The target is a bacterial aspartic protease of clan AA, and the sequence used here may cover just one domain of it. The binding site combines a partly helical stretch, rich in acidic and nonpolar side chains, with neighbouring strands that carry both positive and negative charges.

Target sequence: MGRVITKALIRNFADVVRADDGSIGPDEIRQVEVEALVDTGATSLVLPKDIVDRLGLKQLRTMTVVYADERRETLPVAGVAVVRIGNRETECDCIVAKAGAQSLIGQIVLEGLDLSVDCKEGVLKPRPDSVDLPLMELR

The binder is an antibody Fv, starting from these heavy and light chains: VH: EVQLVESGGGVVQPGRSLRLSCAASEFTFSNRQMHWVRQAPGKGLEWVALIRYKTGAKYYADSVKGRFTISRDNSKNTLYLQMNSLRAEDTAVYYCARMNLFYSSRRRYKDVWGQGTTVTVSS VL: EIVMTQSPAFMSATPGDKVNISCKASQDVIQYVNWYQQKPGEAAIFIIQEAAFLGPGISPRFSGSGYGTDFTLTINNIESEDAAYYFCLQFKQYPYTFGGGTKVEIK

The two are predicted to dock like this:
Amino acid sequence: MGRVITKALIRNFADVVRADDGSIGPDEIRQVEVEALVDTGATSLVLPKDIVDRLGLKQLRTMTVVYADERRETLPVAGVAVVRIGNRETECDCIVAKAGAQSLIGQIVLEGLDLSVDCKEGVLKPRPDSVDLPLMELR
Amino acid sequence: EVQLVESGGGVVQPGRSLRLSCAASEFTFSNRQMHWVRQAPGKGLEWVALIRYKTGAKYYADSVKGRFTISRDNSKNTLYLQMNSLRAEDTAVYYCARMNLFYSSRRRYKDVWGQGTTVTVSS
Amino acid sequence: EIVMTQSPAFMSATPGDKVNISCKASQDVIQYVNWYQQKPGEAAIFIIQEAAFLGPGISPRFSGSGYGTDFTLTINNIESEDAAYYFCLQFKQYPYTFGGGTKVEIK
Repeated sequence: MGRVITKALIRNFADVVRADDGSIGPDEIRQVEVEALVDTGATSLVLPKDIVDRLGLKQLRTMTVVYADERRETLPVAGVAVVRIGNRETECDCIVAKAGAQSLIGQIVLEGLDLSVDCKEGVLKPRPDSVDLPLMELR
Repeated sequence: EVQLVESGGGVVQPGRSLRLSCAASEFTFSNRQMHWVRQAPGKGLEWVALIRYKTGAKYYADSVKGRFTISRDNSKNTLYLQMNSLRAEDTAVYYCARMNLFYSSRRRYKDVWGQGTTVTVSS
Repeated sequence: EIVMTQSPAFMSATPGDKVNISCKASQDVIQYVNWYQQKPGEAAIFIIQEAAFLGPGISPRFSGSGYGTDFTLTINNIESEDAAYYFCLQFKQYPYTFGGGTKVEIK
């Protein structure tokens, strides 16, 4: 698969909820734009520790990652993050990599965004039956 | 249906005061941030003030700060704007609004604005 | 305060046109710009949230883009019902400020 790099806005979900209900102002939402490698061989969102700390994401658990060379590593999982690409967003937990590491967008994140990889063009595109329809309006 | 209804507008002389009211119905008023927005005749929109629900924090446009006070009475589902030391440039239609500023894929609320109440400040 | 400068102040369009309305902030507002439509005799409604997200029930002919200081509202395949005033609003910091507005007429 060709390498696809995209800009993504990552936000602290708890901050977004509190801003939406008027508990905090817009300047209090912790968020950062990253350049992330789209890696459909990865499952989850992966963020470096320095980004996770800037976002104020909380460690929720740990997991053991097994690499292709069979090396094992135990990494924190933090959340909840909002991942926004263009006019699409989803919420997910992230694996915390070492500071300065490459941010990765895995398959679960792409599915939550309803995006797919166009390997020929090297970009992300809407899935073929994707719709940007509003959810049921709440009153 | 969700409604906001403003009242209390009128014609007053410069230097006088008015109190606007905004009655809310068909939503949980006590957990919503509320705004006042005005529009002078033939002019664009101007944000005036907001009040947060949880902290009660209040914020104002520079043009009205020190003269206007936003407040709410959750037991009456009513938003208020106390307008003191009125000036000719405060002449406008005043809207109360429940504004949804942030995008949410889960909660797709529309804004709710009242029909407005007219304040005319002239000698 | 942050000044939001809209251009053009007025435009006339023909049905089927693609039109762009610009909004420039005097300082960085990141993605905190919403676009509003106000038809004659009506209250305003938002059509775009946070620079890029289409409002509920809003035609997909509308789209928004921008980050930081430069923002654009685009109307594709404009229709007679789109005749209105359009306003951007920044909500990055208090006081919140609207742009001066753009009047769009359809021939």

Numbering runs sequentially along each chain, with no antibody scheme applied. Nothing here comes from an assay: all structures and effects on binding are a model's predictions.

In the starting complex, heavy CDR-H2 meets the target between Asp21 and Glu28, while CDR-H3 reaches its Ala19, Asp20, Pro26, Ile29 and Glu89. The light chain faces target Arg11, Pro26, Gln31 and the region from Arg84 to Arg88. Each round mutates the baseline, meaning the best design so far, and is compared with it.

## Round 1

Together, heavy Y109L, light Y32R and light F91N are predicted to destabilize the complex severely. In the baseline, heavy Tyr109 rests against target Leu138, light Tyr32 and Phe91 both cover target Pro26, and Tyr32 also hydrogen bonds to the target's Arg11, Gln31 and Pro26 backbone. The variant cannot be placed reliably, so its contacts are unknown. Removing aromatic cover from the proline is one plausible cause. The baseline stays.

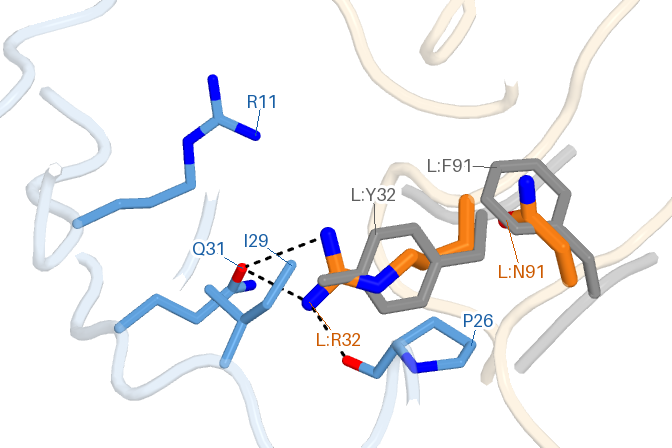
Light Y32R and F91N near target Arg11, Pro26, Ile29 and Gln31, with old side chains gray, new ones orange and target residues blue. In every panel, a dashed line is a polar contact in that particular model; the description keeps to bonds found in a majority of the models.

## Round 2

Engineered into the baseline, heavy Y53R tightens predicted binding. The CDR-H2 tyrosine only leans on target Asp21, whereas arginine forms a salt bridge with it, hydrogen bonds to target Ser23 and lies along Gly22. A long, positive side chain appears to suit this acidic, polar edge, even though heavy residues 107 to 109 lose contact with target Leu135 and Leu138. The variant becomes the baseline.

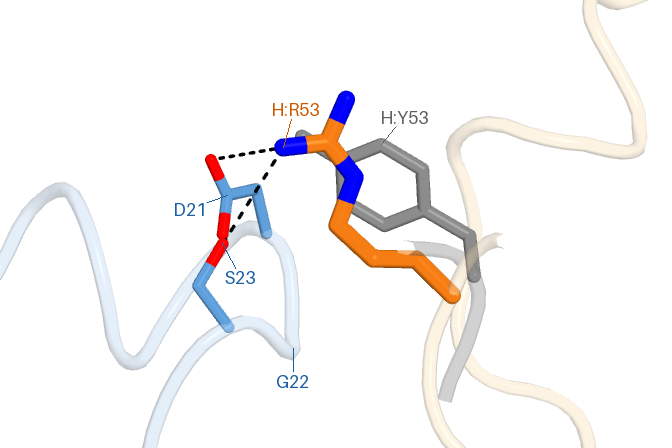
Heavy Y53R beside target Asp21, Gly22 and Ser23.

## Round 3

Light Y32D with light F91Y is likely a major setback. Asp32 only grazes target Arg11 and Pro26 and keeps none of the tyrosine's hydrogen bonds, while Tyr91 hardly reaches the proline that phenylalanine covered. Light Gln31 also switches from target Gln31 to Arg84. An acid near Arg11 looks attractive, but aspartate is probably too short and polar to replace the ring. Neither mutation is kept.

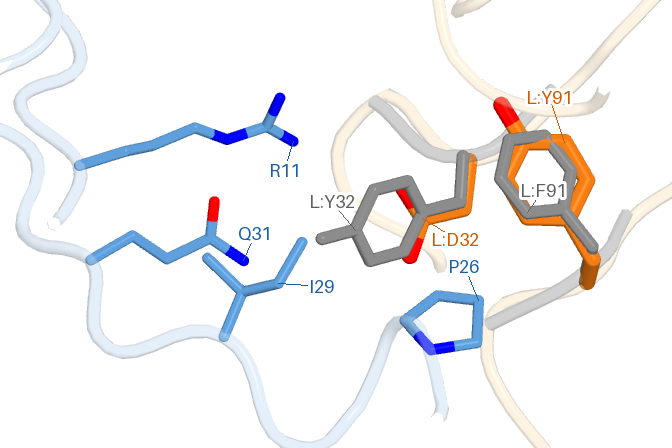
Light Y32D and F91Y with target Arg11, Pro26, Ile29 and Gln31.

## Round 4

No appreciable effect on affinity is expected from heavy N31K. In CDR-H1, asparagine and lysine alike make only glancing contact with target Asp21. The added positive charge finds no salt bridge, apparently because the position is too peripheral. The baseline keeps Asn31.

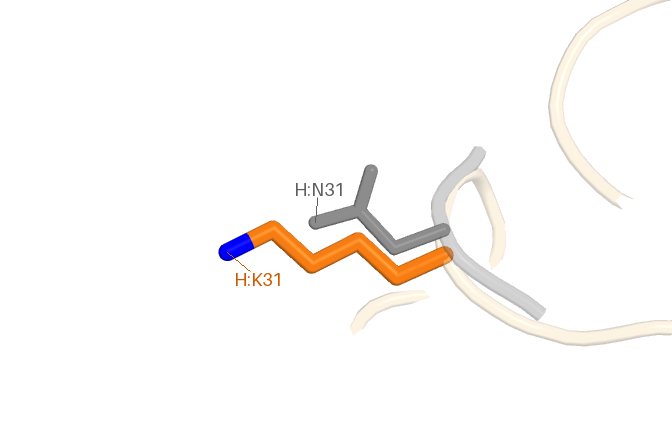
Heavy N31K, with no target residue close enough to be drawn.

## Round 5

For heavy F102Y with light E50T and A52I, the model expects binding to fall. Heavy Tyr102 retains the phenylalanine's contacts and adds target Asp20, including a hydrogen bond from its own backbone. Light Ile52 extends from target Asn87 to Arg84. However, light Thr50 gives up the glutamate's salt bridges to target Arg11 and Arg84, and light Tyr32 loses its bonds to Arg11 and the Pro26 backbone. These polar losses may outweigh the added packing. The set is dropped.

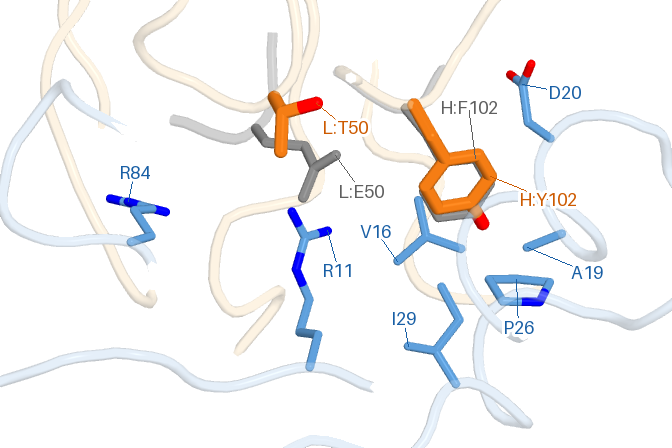
Heavy F102Y and light E50T among target Arg11, Val16, Ala19, Asp20, Pro26, Ile29 and Arg84.

## Round 6

Heavy R53Y, N100T and S104L together stabilize the modelled complex. The restored Tyr53 gives up the salt bridge to target Asp21 and the bond to Ser23, but pairs its backbone with that of Gly22. In CDR-H3, Thr100 just brushes target Asp20, while Leu104 settles against target Val16, Val17 and Asp20, where serine had no lasting contact. Covering these valines is the likeliest source of the gain, although no variant isolates it. All three mutations enter the baseline.

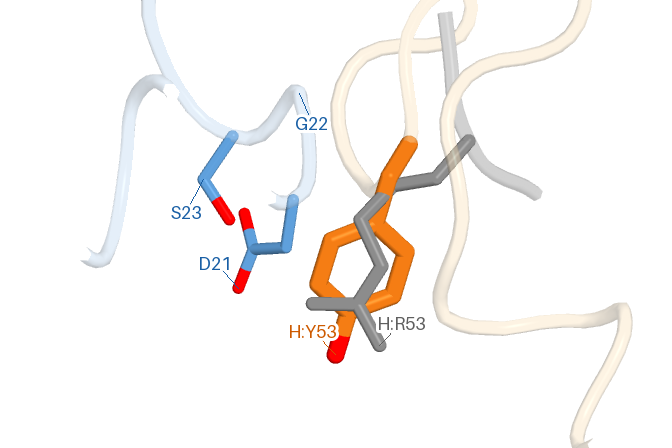
Heavy R53Y next to target Asp21, Gly22 and Ser23.

## Round 7

Introduced into the baseline, light Y96R greatly loosens predicted binding. The CDR-L3 tyrosine only skims target Pro26, and arginine makes no lasting contact. Elsewhere, heavy Arg52 loses its salt bridge to target Glu28, heavy Tyr53 slips off Gly22, and light Gln31 lets go of target Gln31. This suggests that Tyr96 supports the surrounding loops, and it is retained.

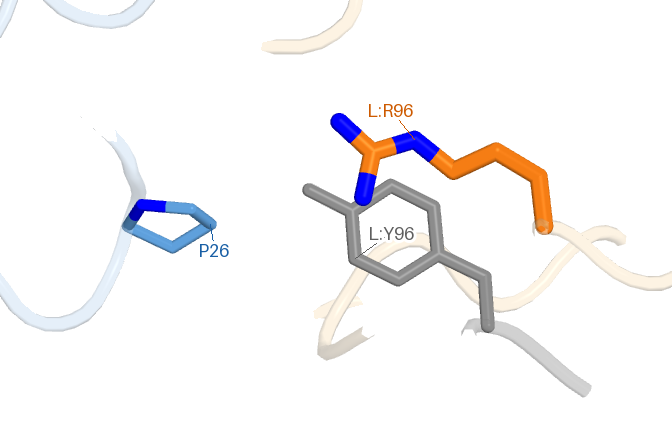
Light Y96R near target Pro26.

## Round 8

Heavy R108N is likely a setback. In the current baseline this CDR-H3 arginine lies against target Leu135, which asparagine does not engage. Arginine's long hydrocarbon stem probably provides useful nonpolar contact, and a new touch between heavy Phe102 and target Asp20 does not make up the difference. Arg108 stays.

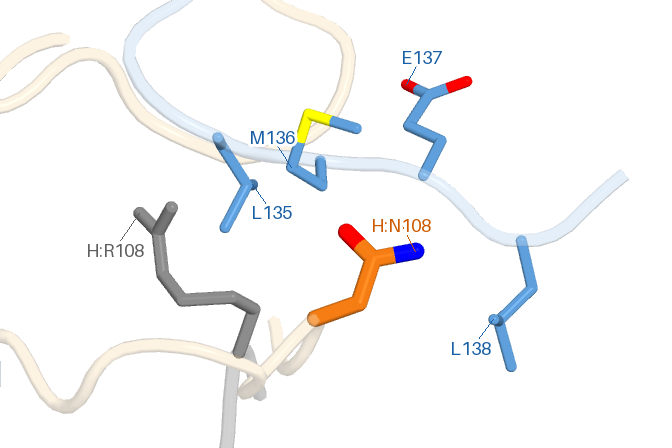
Heavy R108N alongside target Leu135, Met136, Glu137 and Leu138.

## Round 9

The predicted effect of heavy Y103K with light Y32H is strongly detrimental. Heavy Lys103 turns the tyrosine's packing against target Glu89 into a salt bridge, but heavy Arg106 loses the baseline's bridge to target Glu91. Light His32 still covers target Pro26, yet lacks the hydrogen bonds to Arg11 and Gln31, and light Glu50 ends up near the like-charged target Glu89. The new ion pair seems a poor trade for this network. Both mutations are discarded.

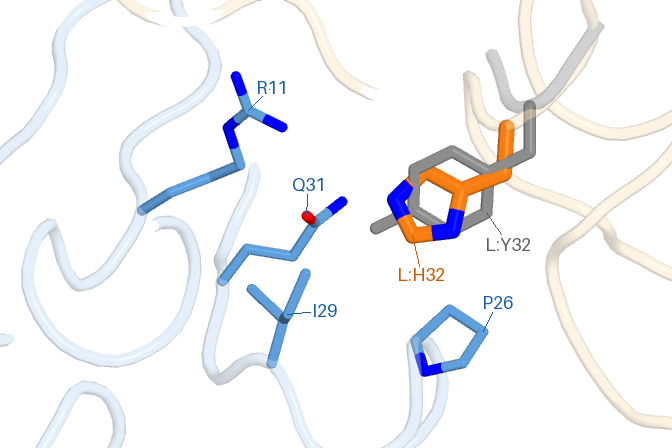
Light Y32H with target Arg11, Pro26, Ile29 and Gln31.

## Round 10

For heavy R52N, the model expects binding to fall sharply. The CDR-H2 arginine lies across target Ile24 and forms a salt bridge with Glu28. Asparagine instead contacts target Gly22 and bonds to its backbone, while heavy Gln33 and Tyr53 lose their packing there. A short, neutral amide apparently cannot replace arginine's reach and charge. The baseline is unchanged.

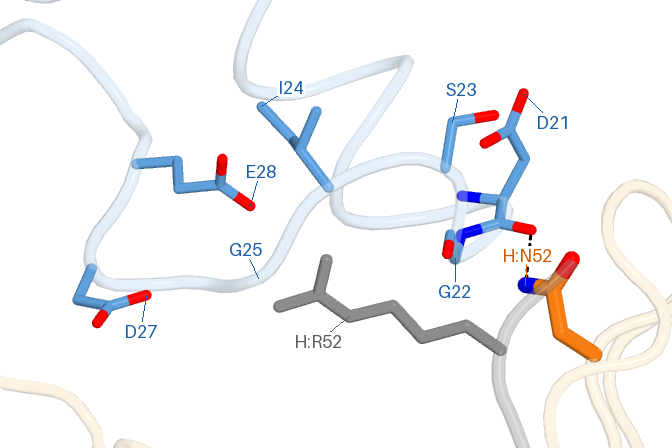
Heavy R52N beside target Asp21 to Gly25, Asp27 and Glu28.

## Round 11

Light E50D is predicted to destabilize the complex greatly. Aspartate keeps the salt bridge to target Arg11, but holds Arg84 only through a backbone hydrogen bond, and light Tyr32 loses its bond to Arg11. The charge is the same and the chain is one carbon shorter, so reach probably matters in spanning the arginines. The contacts do not explain why this costs more than the round 5 set containing threonine. Glu50 stays.

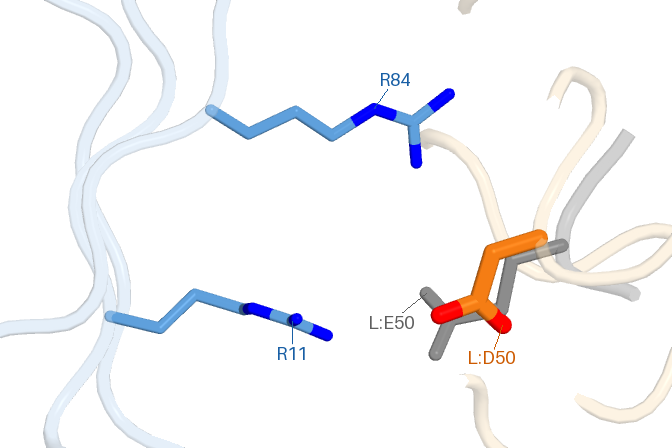
Light E50D with target Arg11 and Arg84.

## Round 12

Added to the baseline, heavy F102W and light Y94K drastically loosen predicted binding. Heavy Phe102 sits among target Ala19, Pro26 and Ile29, while light Tyr94 brushes Gly25 and Pro26. No dependable binding arrangement emerges for the variant. Tryptophan may crowd that nonpolar niche, but the lysine could equally be responsible. Neither is carried forward.

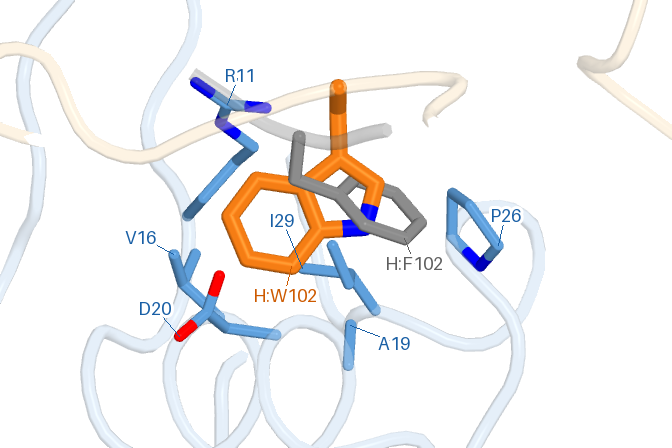
Heavy F102W among target Arg11, Val16, Ala19, Asp20, Pro26 and Ile29.

## Round 13

Light Y32F with light E50W is likely a severe setback. Phenylalanine lacks the hydroxyl with which Tyr32 can bond to target Arg11 and Gln31, and tryptophan puts neutral bulk where Glu50 pairs with Arg11 and Arg84. The model cannot settle on a complex, perhaps because both polar partners of Arg11 disappear at once. The baseline stands.

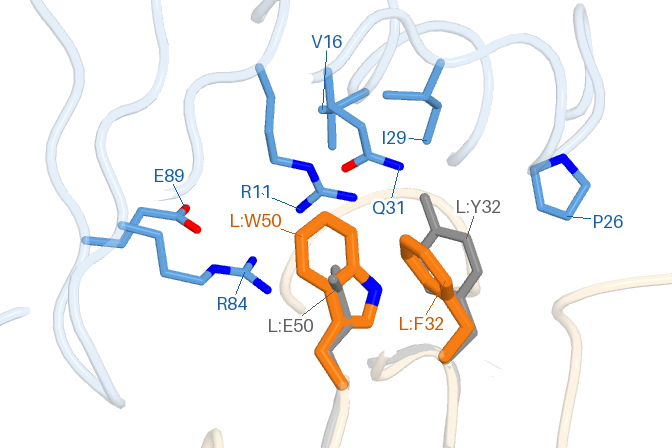
Light Y32F and E50W, laid onto the earlier design's pose, near target Arg11, Val16, Pro26, Ile29, Gln31, Arg84 and Glu89.

## Round 14

The expected effect of heavy L101H with light Y32R and F53L is highly detrimental. Heavy His101 makes marginal contact with target Asp20, where leucine had no stable partner. Light Arg32 holds target Pro26 and Gln31 but not Arg11, which shares its charge. Light Leu53 keeps target Arg84 and Asn87 but misses Arg88 and Glu89, which the broader phenylalanine covers. Heavy Leu104 also leaves target Val16, and heavy Arg106 loses its bridge to Glu91. The damage may be shared, and nothing is kept.

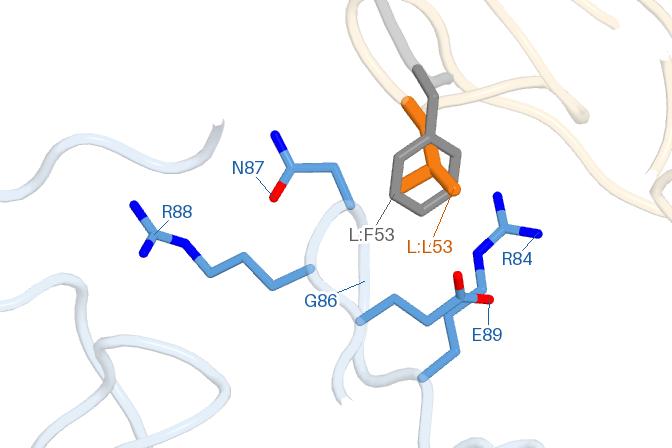
Light F53L against target Arg84, Gly86, Asn87, Arg88 and Glu89.

## Round 15

For light I30G with light Y94S, the model expects binding to fall. Ile30 is at the margin of target Gln31, and Tyr94 at that of Gly25 and Pro26; neither smaller replacement keeps a contact. Heavy Tyr53 also comes off target Gly22. Such faint contacts explain little, though the larger side chains may help shape their loops. The baseline remains.

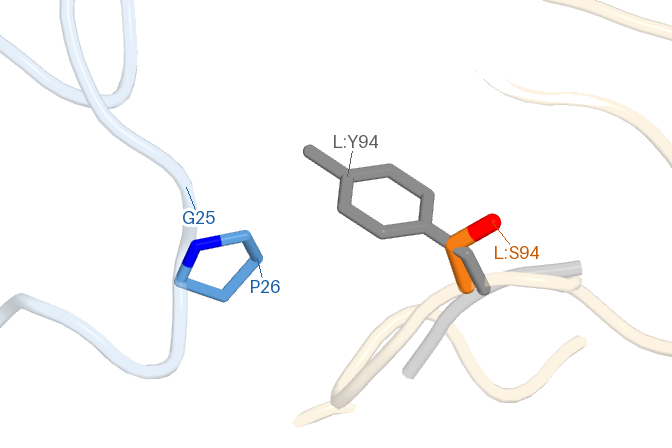
Light Y94S near target Gly25 and Pro26.

## Round 16

Heavy M99L with heavy L104I stabilizes the modelled complex. Position 99 has no persistent target contact as either residue. Ile104 keeps target Val16, Val17 and Asp20 and adds Phe13, while heavy Lys54, Phe102 and Arg106 gain packing against target Ser23, Asp20 and Glu91, respectively. Isoleucine's branching may fit the helical patch better, though Leu99 could contribute by adjusting CDR-H3. Both mutations join the baseline.

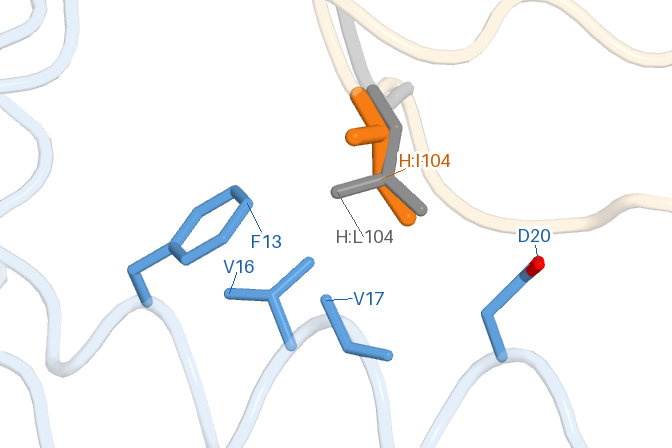
Heavy L104I with target Phe13, Val16, Val17 and Asp20.

## Round 17

Built into the baseline, light E50L and Y94S greatly loosen predicted binding. Leucine cannot form the glutamate's salt bridges to target Arg11 and Arg84, and serine removes the ring bordering Gly25 and Pro26. The variant's position on the target is unresolved. Y94S still allowed a modelled complex in round 15, which casts suspicion on the lost charge without proving it. Neither mutation is adopted.

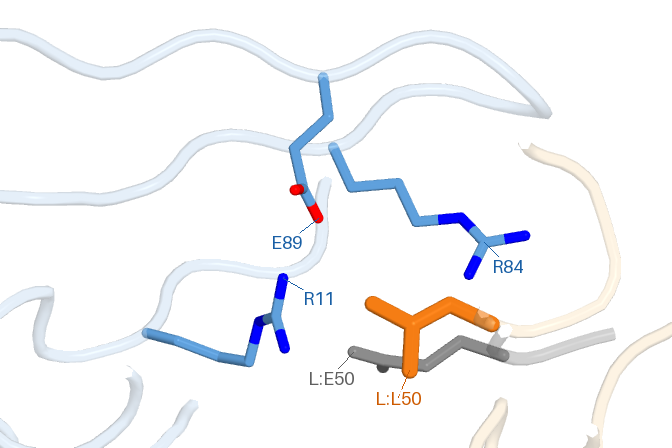
Light E50L with target Arg11, Arg84 and Glu89.

## The resulting design

The best design comes from round 16. It has a confidently modelled interface and is predicted to bind far better than the start, from which it differs by heavy M99L, N100T and S104I.

Final sequences: VH: EVQLVESGGGVVQPGRSLRLSCAASEFTFSNRQMHWVRQAPGKGLEWVALIRYKTGAKYYADSVKGRFTISRDNSKNTLYLQMNSLRAEDTAVYYCARLTLFYISRRRYKDVWGQGTTVTVSS VL: EIVMTQSPAFMSATPGDKVNISCKASQDVIQYVNWYQQKPGEAAIFIIQEAAFLGPGISPRFSGSGYGTDFTLTINNIESEDAAYYFCLQFKQYPYTFGGGTKVEIK

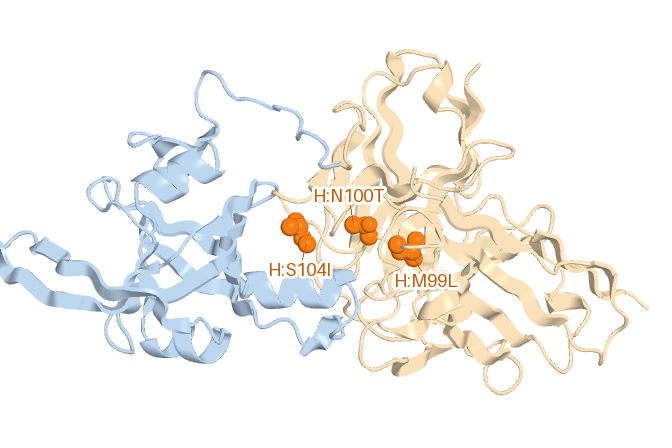
The whole final complex, with the target pale blue, the binder pale orange and side chains that differ from the start as orange spheres.

## What the target wants

On the heavy chain, the predictions favor a branched nonpolar residue at 104 over target Phe13, Val16 and Val17, with Phe102 against Ala19, Pro26 and Ile29. They favor long, positive side chains at the target's acids: Arg52 to Glu28, Arg106 to Glu91 and Arg107 to Asp20, although only Arg52 is tested directly. Heavy position 53 accommodates arginine or tyrosine beside target Asp21, and heavy Arg108 is better kept than shortened to asparagine.

On the light chain, they favor the original residues. Glu50 has the charge and length to span target Arg11 and Arg84, Tyr32 combines a ring against Pro26 with hydrogen bonds to Arg11 and Gln31, and Phe53 covers the Arg84 to Glu89 surface. Every variant altering light Tyr32 or Glu50 fares worse, though only E50D is tested alone.

The predictions argue against shortening the side chains that make salt bridges, stripping aromatic rings from around target Pro26, and treating lightly contacting residues such as light Tyr96 as free to change. Added positive charge looks worthwhile only where it reaches an acid and leaves the neighbouring bonds intact.